# Mutating a minibinder against the mannose PTS EIIAB component

The starting design is a helical minibinder of 67 residues, and the prediction cannot say with confidence how it sits on its target. That target is the mannose-specific EIIAB component of a phosphotransferase system (PTS) from Bacillota, and the sequence shown may be one domain of it.

Target: MIKLLRVDDRLLHGQVAFAWTKNLKINLIVVANDTIAHDEFTKMTLGLAKPQGVNLTIVEVKKATEILNTEKVKKYSTLIIVNNLVDAQRIAESVEEIKSINIGGIKEREGSKRYTNAVTLTDDDIRICRELIEKNIEVEARQMPVDKKQLIKDLIK

Starting design: HPLTGGERREAAALREVAFAFIQRRYPGASPAKIRRFVNRISLEVARLFVRELRAGRVPAQLDALFQ

Here is the predicted structure of the unmutated complex.
């Protein structure tokens, strides 16, 4: 069962990883990124942030969608992590059971505006969010599981 | 944000621990390659890496880098 699709520009890091894994009872983390899947140094650093007793898979986005659609993976309690909204949209469009996307953190970049303490969005990010929302996919901002959801549709009116 | 002087000294010390471990664990690995690897790790990563090594846990990804 897919428990969460999360956008986090730091992907998998310390206390955030532990908090979400514990809260959602995750046993599989899938990190989807076309560049990082081939970067052994970055994969090592992400592996250090993995909670004990949880499986970690780091693959390209297309491979992630293939894995997520297998019957074998449906038996896992899965957290999916990407570092941008383009890749979140790619996964959500290819994995039908995904009806909600969490934005945990997106740092300021050229052309971005701040919408929460942890979330900045460019015009392209806003376009992607609107497309997802029109398809009845929730897009919400929370850094930690205990935080109250802030719906992106309410922030970008 | 830039590291403090104390943090820079801590990072240097942790990198030397990591270097010595990798050299011992992968005796065929190039010292220059090991140096490039340890110089890339941040203070935060160095702390985590050395903590795992001291607990007897070797990150599986090191084999892909140095075997």
């Amino acid at each position: 069962m897919i428990k969460l699709l999360r956008v986090d520009d730091r992907l998998l890091h310390g206390q955030v990883a532990f908090a979400w894994t514990k809260n959602l009872k995750i046993n599989l983390i899938v990190v989807a990124n076309d560049t990082i899947a081939h970067d052994e140094f970055t994969k090592m650093t992400l592996g250090l942030a993995k909670p004990q007793g949880v499986n970690l898979t780091i693959v390209e986005v297309k491979k992630a969608t293939e894995i997520l659609n297998t019957e074998k993976v449906k038996k896992y309690s899965t957290l999916i992590i990407v570092n941008n909204l383009v890749d979140a949209q790619r996964i959500a469009e290819s994995v039908e059971e995904i009806k909600s996307i969490n934005i945990g953190g997106i740092k300021e970049r050229e052309g971005s505006k701040r919408y929460t303490n942890a979330v900045t969005l460019t015009d392209d990010d806003i376009r992607i969010c609107r497309e997802l929302i029109e398809k009845n996919i929730e897009v919400e901002a929370r850094q930690m599981p205990v935080d109250k959801k802030q719906l992106i549709k309410d922030l970008i009116k | 944000h830039p590291l403090t002087g104390g943090e820079r000294r801590e990072a240097a010390a942790l990198r030397e621990v990591a270097f010595a471990f990798i050299q011992r664990r992968y005796p065929g690995a190039s010292p220059a390659k090991i140096r490039r690897f340890v110089n890339r790790i941040s203070l935060e990563v160095a702390r985590l890496f050395v903590r795992e090594l001291r607990a007897g846990r070797v990150p599986a990804q090191l084999d892909a880098l140095f075997q």

All structures and outcomes here are computed, and none is measured. Each design adds one binder mutation to the best design so far and is compared with it.

## Design 1: Ala60 to Pro

Binder Ala60, at the beginning of helix 4, becomes proline; the uncertain starting pose leaves its contacts unknown. The modeled complex suggests that the mutation tightens binding relative to the start. Pro60 makes no consistent contact with the target, so the effect is probably indirect: proline suits the first turn of a helix and may stiffen the backbone there. Pro60 is carried forward.

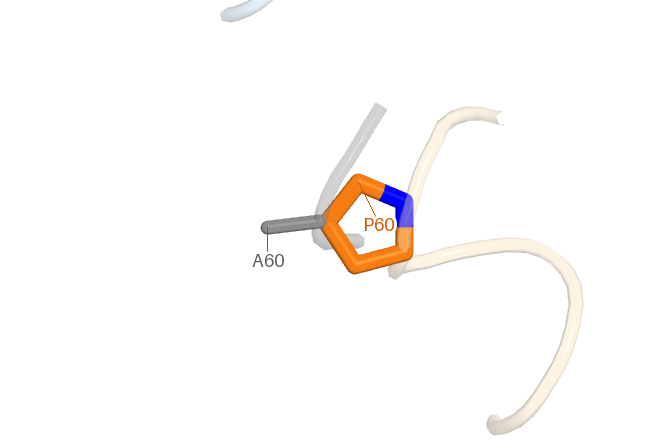
Ala60 to Pro, with no target residue near enough to draw; close-ups show the old side chain in gray, the new in orange and target residues in blue. These views use one predicted model apiece and draw its polar contacts as dashes; only those that persist from model to model count as bonds in the text.

## Design 2: Glu52 to Ala

Binder Glu52, in helix 3, grazes target Leu48 and is shortened to alanine. This variant is predicted to bind more weakly than the best design so far. Its placement on the target is uncertain. Alanine may be too short to reach the leucine, and it also removes a charge. Glu52 stays.

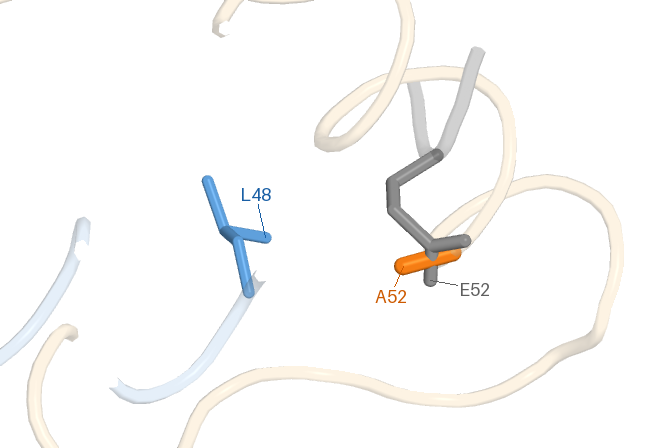
Glu52 to Ala, beside target Leu48.

## Design 3: Leu65 to Arg

Binder Leu65, in helix 4, rests against target Glu40. With arginine in its place, the modeled complex appears far less stable than that of the best design so far. No reliable pose emerges. Although arginine could in principle pair with glutamate, this position probably needs a compact nonpolar group against the glutamate's carbon stem. The mutation is dropped.

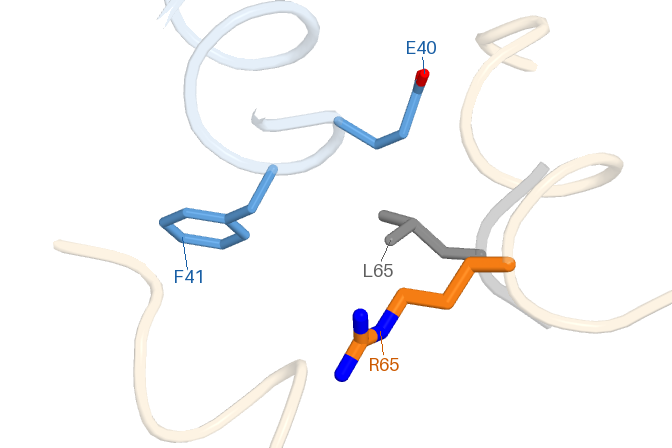
Leu65 to Arg, with target Glu40 and Phe41.

## Design 4: Gln61 to Tyr

Binder Gln61, in helix 4, lies against target Met44. If it becomes tyrosine, the binder is predicted to bind much worse. The variant cannot be placed with confidence. A rigid aromatic ring may not fit where the slimmer, flexible glutamine does. Gln61 is kept.

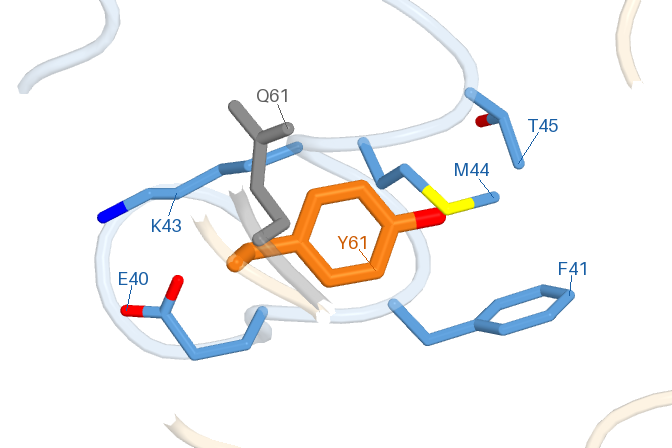
Gln61 to Tyr, overlaid on the earlier pose, with target Glu40, Phe41, Lys43, Met44 and Thr45.

## Design 5: Gln61 to Trp

The same glutamine, in contact with target Met44, now becomes tryptophan. This variant's affinity is estimated to be far lower than that of the best design so far. Its pose is also unresolved. Aromatic rings often pair well with methionine, but here their bulk likely outweighs that attraction. The glutamine remains.

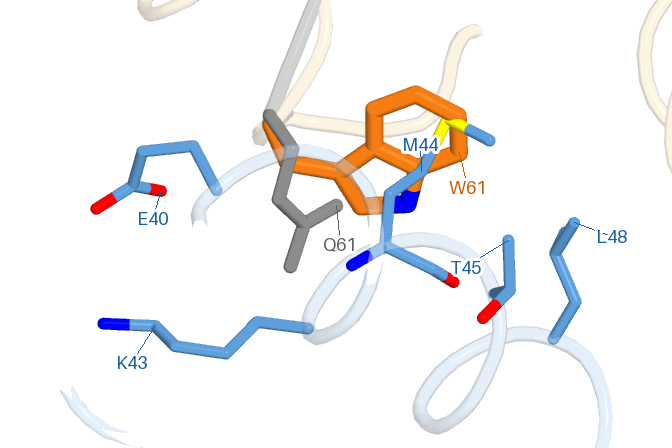
Gln61 to Trp, overlaid on the earlier pose, with target Glu40, Lys43, Met44, Thr45 and Leu48.

## Design 6: Glu44 to Val

Binder Glu44, in helix 3, has no persistent partner on the target. The modeled complex suggests that changing it to valine greatly loosens binding. The binder's position becomes uncertain, and direct contacts do not explain why. The glutamate may support the local fold or supply a useful longer-range charge. It is retained.

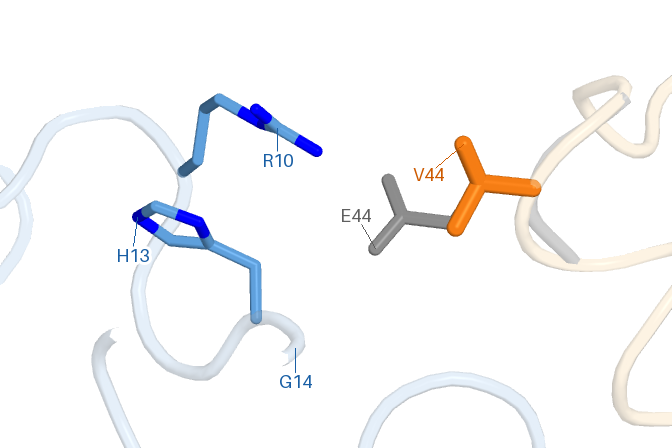
Glu44 to Val, overlaid on the earlier pose, with target Arg10, His13 and Gly14.

## Design 7: Arg40 to Phe

Binder Arg40, in helix 2, leans on target Phe41 and is replaced by phenylalanine. The variant is expected to bind far more weakly than the best design so far. It has no dependable pose. Arginine can lay its flat, positive end against an aromatic ring, an interaction that a second ring may fail to replace. Arg40 stays.

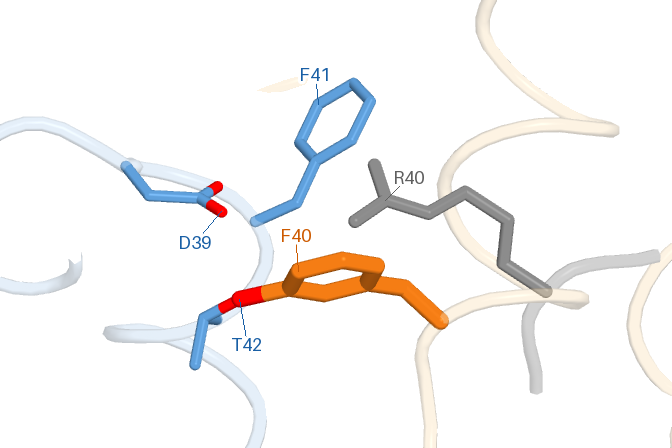
Arg40 to Phe, with target Asp39, Phe41 and Thr42.

## Design 8: Val45 to Met

Binder Val45, in helix 3, sits against target Thr45. Carrying methionine there, the predicted complex appears less stable than that of the best design so far. New contacts cannot be assigned with confidence. The short valine probably matches the gap between the two helices, which methionine could overfill. Valine is kept.

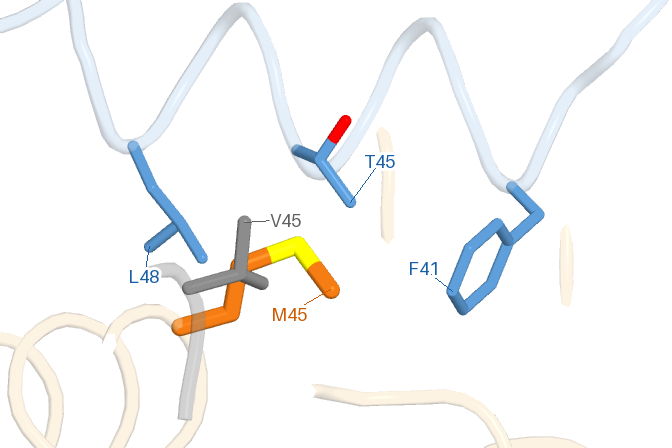
Val45 to Met, with target Phe41, Thr45 and Leu48.

## Design 9: Phe37 to Arg

Binder Phe37, in helix 2, touches both Phe41 and Met44 of the target. If it becomes arginine, the binder is expected to bind worse. The prediction settles on no clear arrangement. The likely cost is trading a ring that covers two hydrophobic side chains for a charge that prefers water. Phe37 remains.

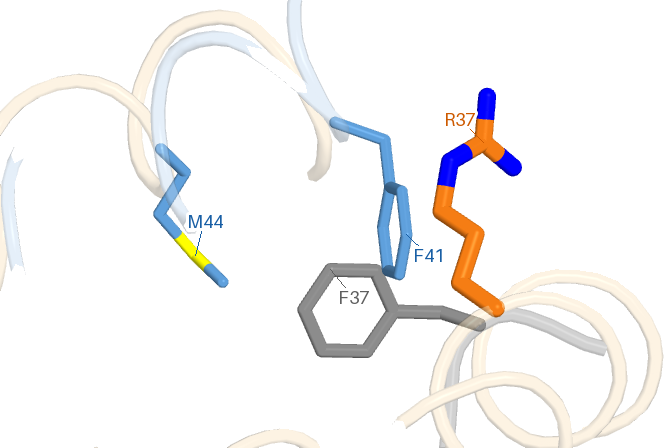
Phe37 to Arg, overlaid on the earlier pose, with target Phe41 and Met44.

## Design 10: Glu44 to Gln

Binder Glu44, which makes no lasting target contact, becomes glutamine. The estimated affinity is far lower than that of the best design so far, and the pose is uncertain. Glutamine keeps nearly the same shape but, like valine, lacks the negative charge. That points to the charge as important, though the contacts reveal no partner for it. Glu44 stays.

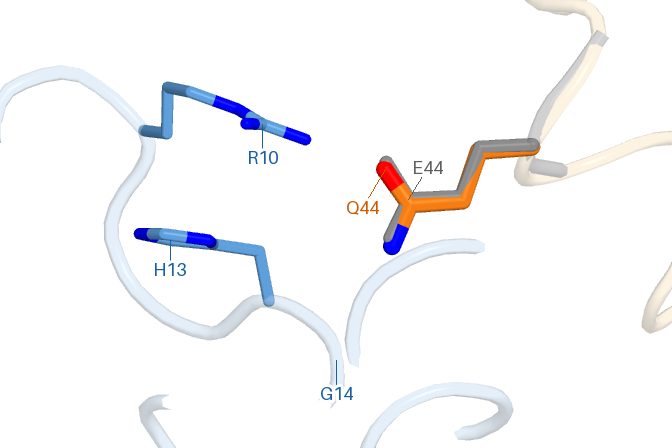
Glu44 to Gln, overlaid on the earlier pose, with target Arg10, His13 and Gly14.

## Design 11: Glu52 to Arg

Binder Glu52, lightly touching target Leu48, becomes arginine. The modeled complex suggests that this charge reversal loosens binding. No trustworthy placement results. Since both short alanine and long arginine fall behind, losing the acidic group may matter more than side-chain length. The mutation is set aside.

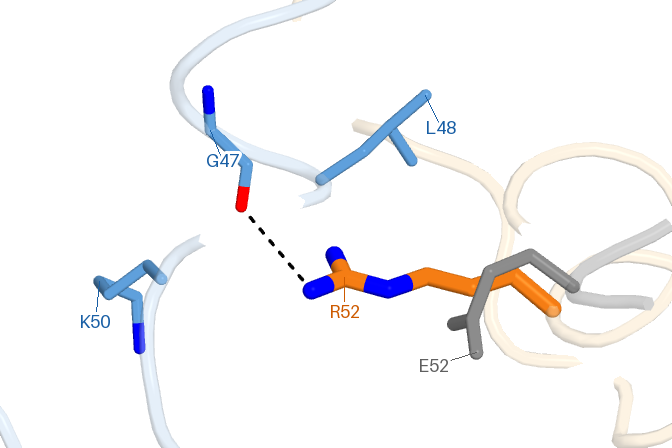
Glu52 to Arg, with target Gly47, Leu48 and Lys50.

## Design 12: Arg40 to Met

Methionine replaces binder Arg40 where it meets target Phe41. This variant is expected to show much weaker binding than the best design so far. Its contacts are unresolved. Methionine offers a long, flexible chain without a charge, so nonpolar contact alone seems insufficient here. Arginine is retained.

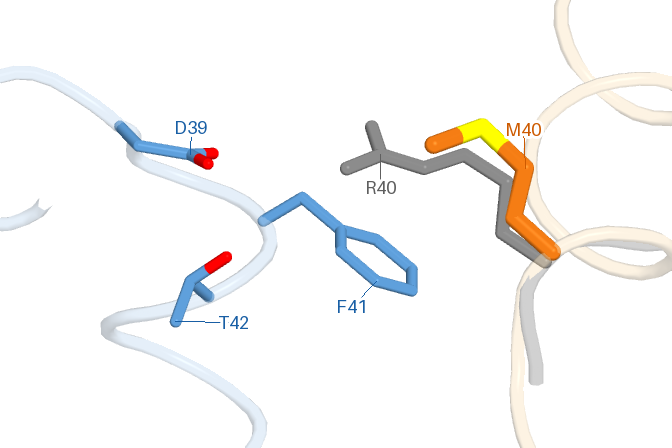
Arg40 to Met, overlaid on the earlier pose, with target Asp39, Phe41 and Thr42.

## Design 13: Arg40 to Glu

Binder Arg40, against target Phe41, next becomes glutamate. The computed complex appears far less stable than that of the best design so far and lacks a well-defined pose. Nearby target Asp39 might repel glutamate, but the neutral replacements also fare badly, so the shared cause is more likely the loss of arginine's positive group. Arg40 stays.

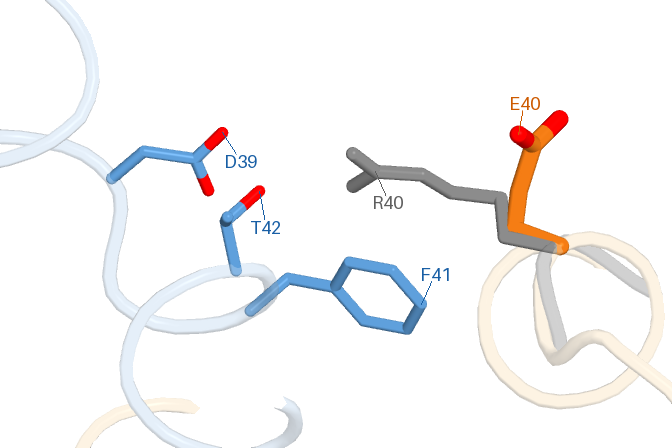
Arg40 to Glu, overlaid on the earlier pose, with target Asp39, Phe41 and Thr42.

## Design 14: Leu65 to Tyr

Binder Leu65 contacts target Glu40. If tyrosine takes its place, the binder is predicted to bind worse. Where the variant sits is unclear. Like arginine, tyrosine is longer and more polar than leucine, and it may be hard to accommodate. It is not carried forward.

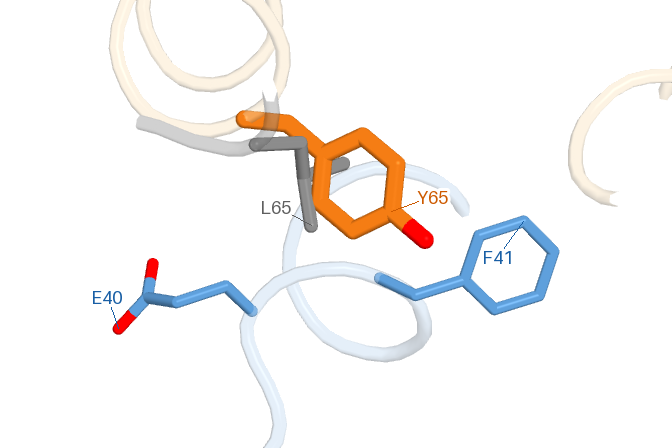
Leu65 to Tyr, with target Glu40 and Phe41.

## Design 15: Leu65 to Ile

Binder Leu65, against target Glu40, becomes its isomer isoleucine. The variant's affinity is estimated to be far higher than that of the best design so far. Ile65 keeps the contact with target Glu40, and binder Gln61 now reaches that residue too. Moving the side-chain branch closer to the backbone may let helix 4 seat more snugly with no change in size or charge. Ile65 is carried forward with Pro60.

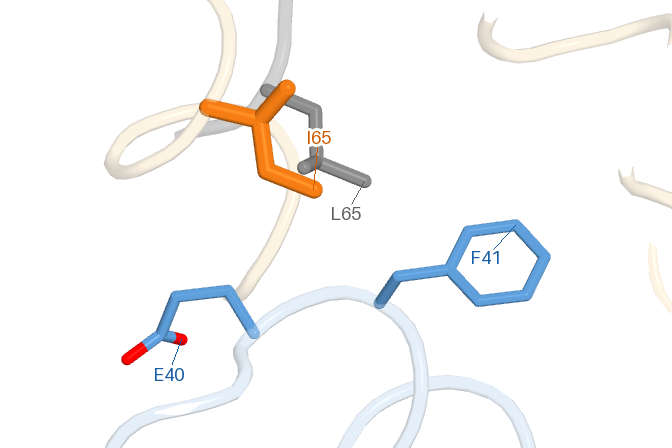
Leu65 to Ile, with target Glu40 and Phe41.

## Design 16: Ile41 to Leu

Binder Ile41, in the loop between helices 2 and 3, presses on target Phe41. The modeled complex suggests that changing it to leucine tightens binding. Leu41 has the same partner, so no new contact explains the gain. Leucine may fit the ring more closely or ease the backbone through this short connection. Leu41 joins the mutations carried forward.

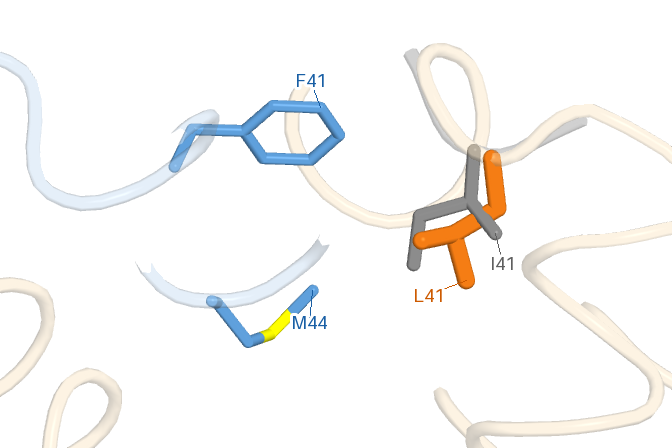
Ile41 to Leu, with target Phe41 and Met44.

## Design 17: Leu41 to Trp

Binder Leu41, resting on target Phe41, becomes tryptophan. This variant is expected to show far weaker binding than the best design so far. Trp41 touches target Met44 as well as Phe41, so reaching more residues does not ensure a better interface. The large ring may crowd binder Phe37, which covers the same pair. Leu41 is kept.

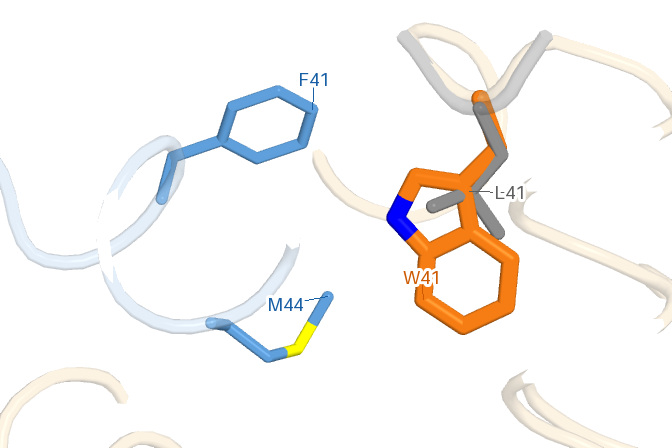
Leu41 to Trp, with target Phe41 and Met44.

## Design 18: Gln61 to Phe

Binder Gln61 now contacts target Glu40, Lys43 and Met44. Carrying phenylalanine instead, the predicted complex appears far less stable than that of the best design so far. Phe61 keeps target Lys43 and Met44 but loses Glu40, and binder Pro59 no longer touches target Met44. As with tyrosine and tryptophan, a rigid ring probably disturbs the local fit, whereas glutamine's flexible amide suits the charged neighbors. Gln61 stays.

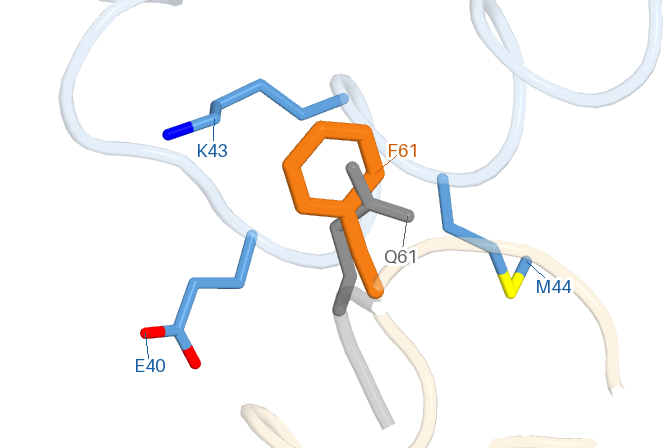
Gln61 to Phe, with target Glu40, Lys43 and Met44.

## Ile41 to Leu, Ala60 to Pro and Leu65 to Ile together

Design 16 is the best overall. It is predicted to bind far better than the starting design, and its interface is modeled with confidence.

Final design: HPLTGGERREAAALREVAFAFIQRRYPGASPAKIRRFVNRLSLEVARLFVRELRAGRVPPQLDAIFQ

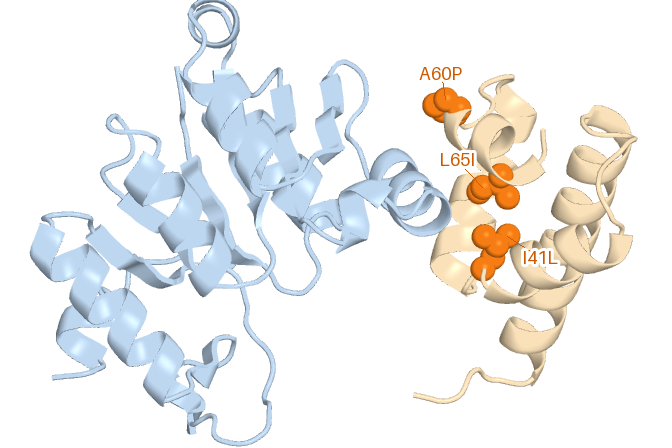
The whole final complex, with the target in pale blue, the binder in pale orange and the side chains that differ from the start as orange spheres.

## What this target wants from a binder

The predictions favor covering a helical face of the target, where hydrophobic Phe41, Met44 and Leu48 lie alongside Glu40, Lys43 and Thr45. Around target Phe41, they favor an aromatic ring at binder position 37, arginine at 40 and leucine at 41. Against target Thr45, they prefer the short binder Val45 to methionine. Binder Leu48, Phe49 and Glu52 cover target Leu48, while binder Phe37, Phe49, Pro59 and Gln61 surround target Met44.

In helix 4, the preferred combination is proline at 60, a slim, polar glutamine at 61 and a compact isoleucine at 65, with the last two joining binder Ala64 against target Glu40. Binder Leu48, Phe49, Pro59 and Ala64 are never varied, so their ideal side chains remain open.

The predictions argue against aromatic rings at binder position 61, tryptophan at 41, arginine at 37, and arginine or tyrosine at 65. They also favor keeping the charges of binder Arg40, Glu44 and Glu52, even though Glu44 has no steady target partner. At positions that touch the target, the predicted gains come from changing how a side chain branches while keeping its size.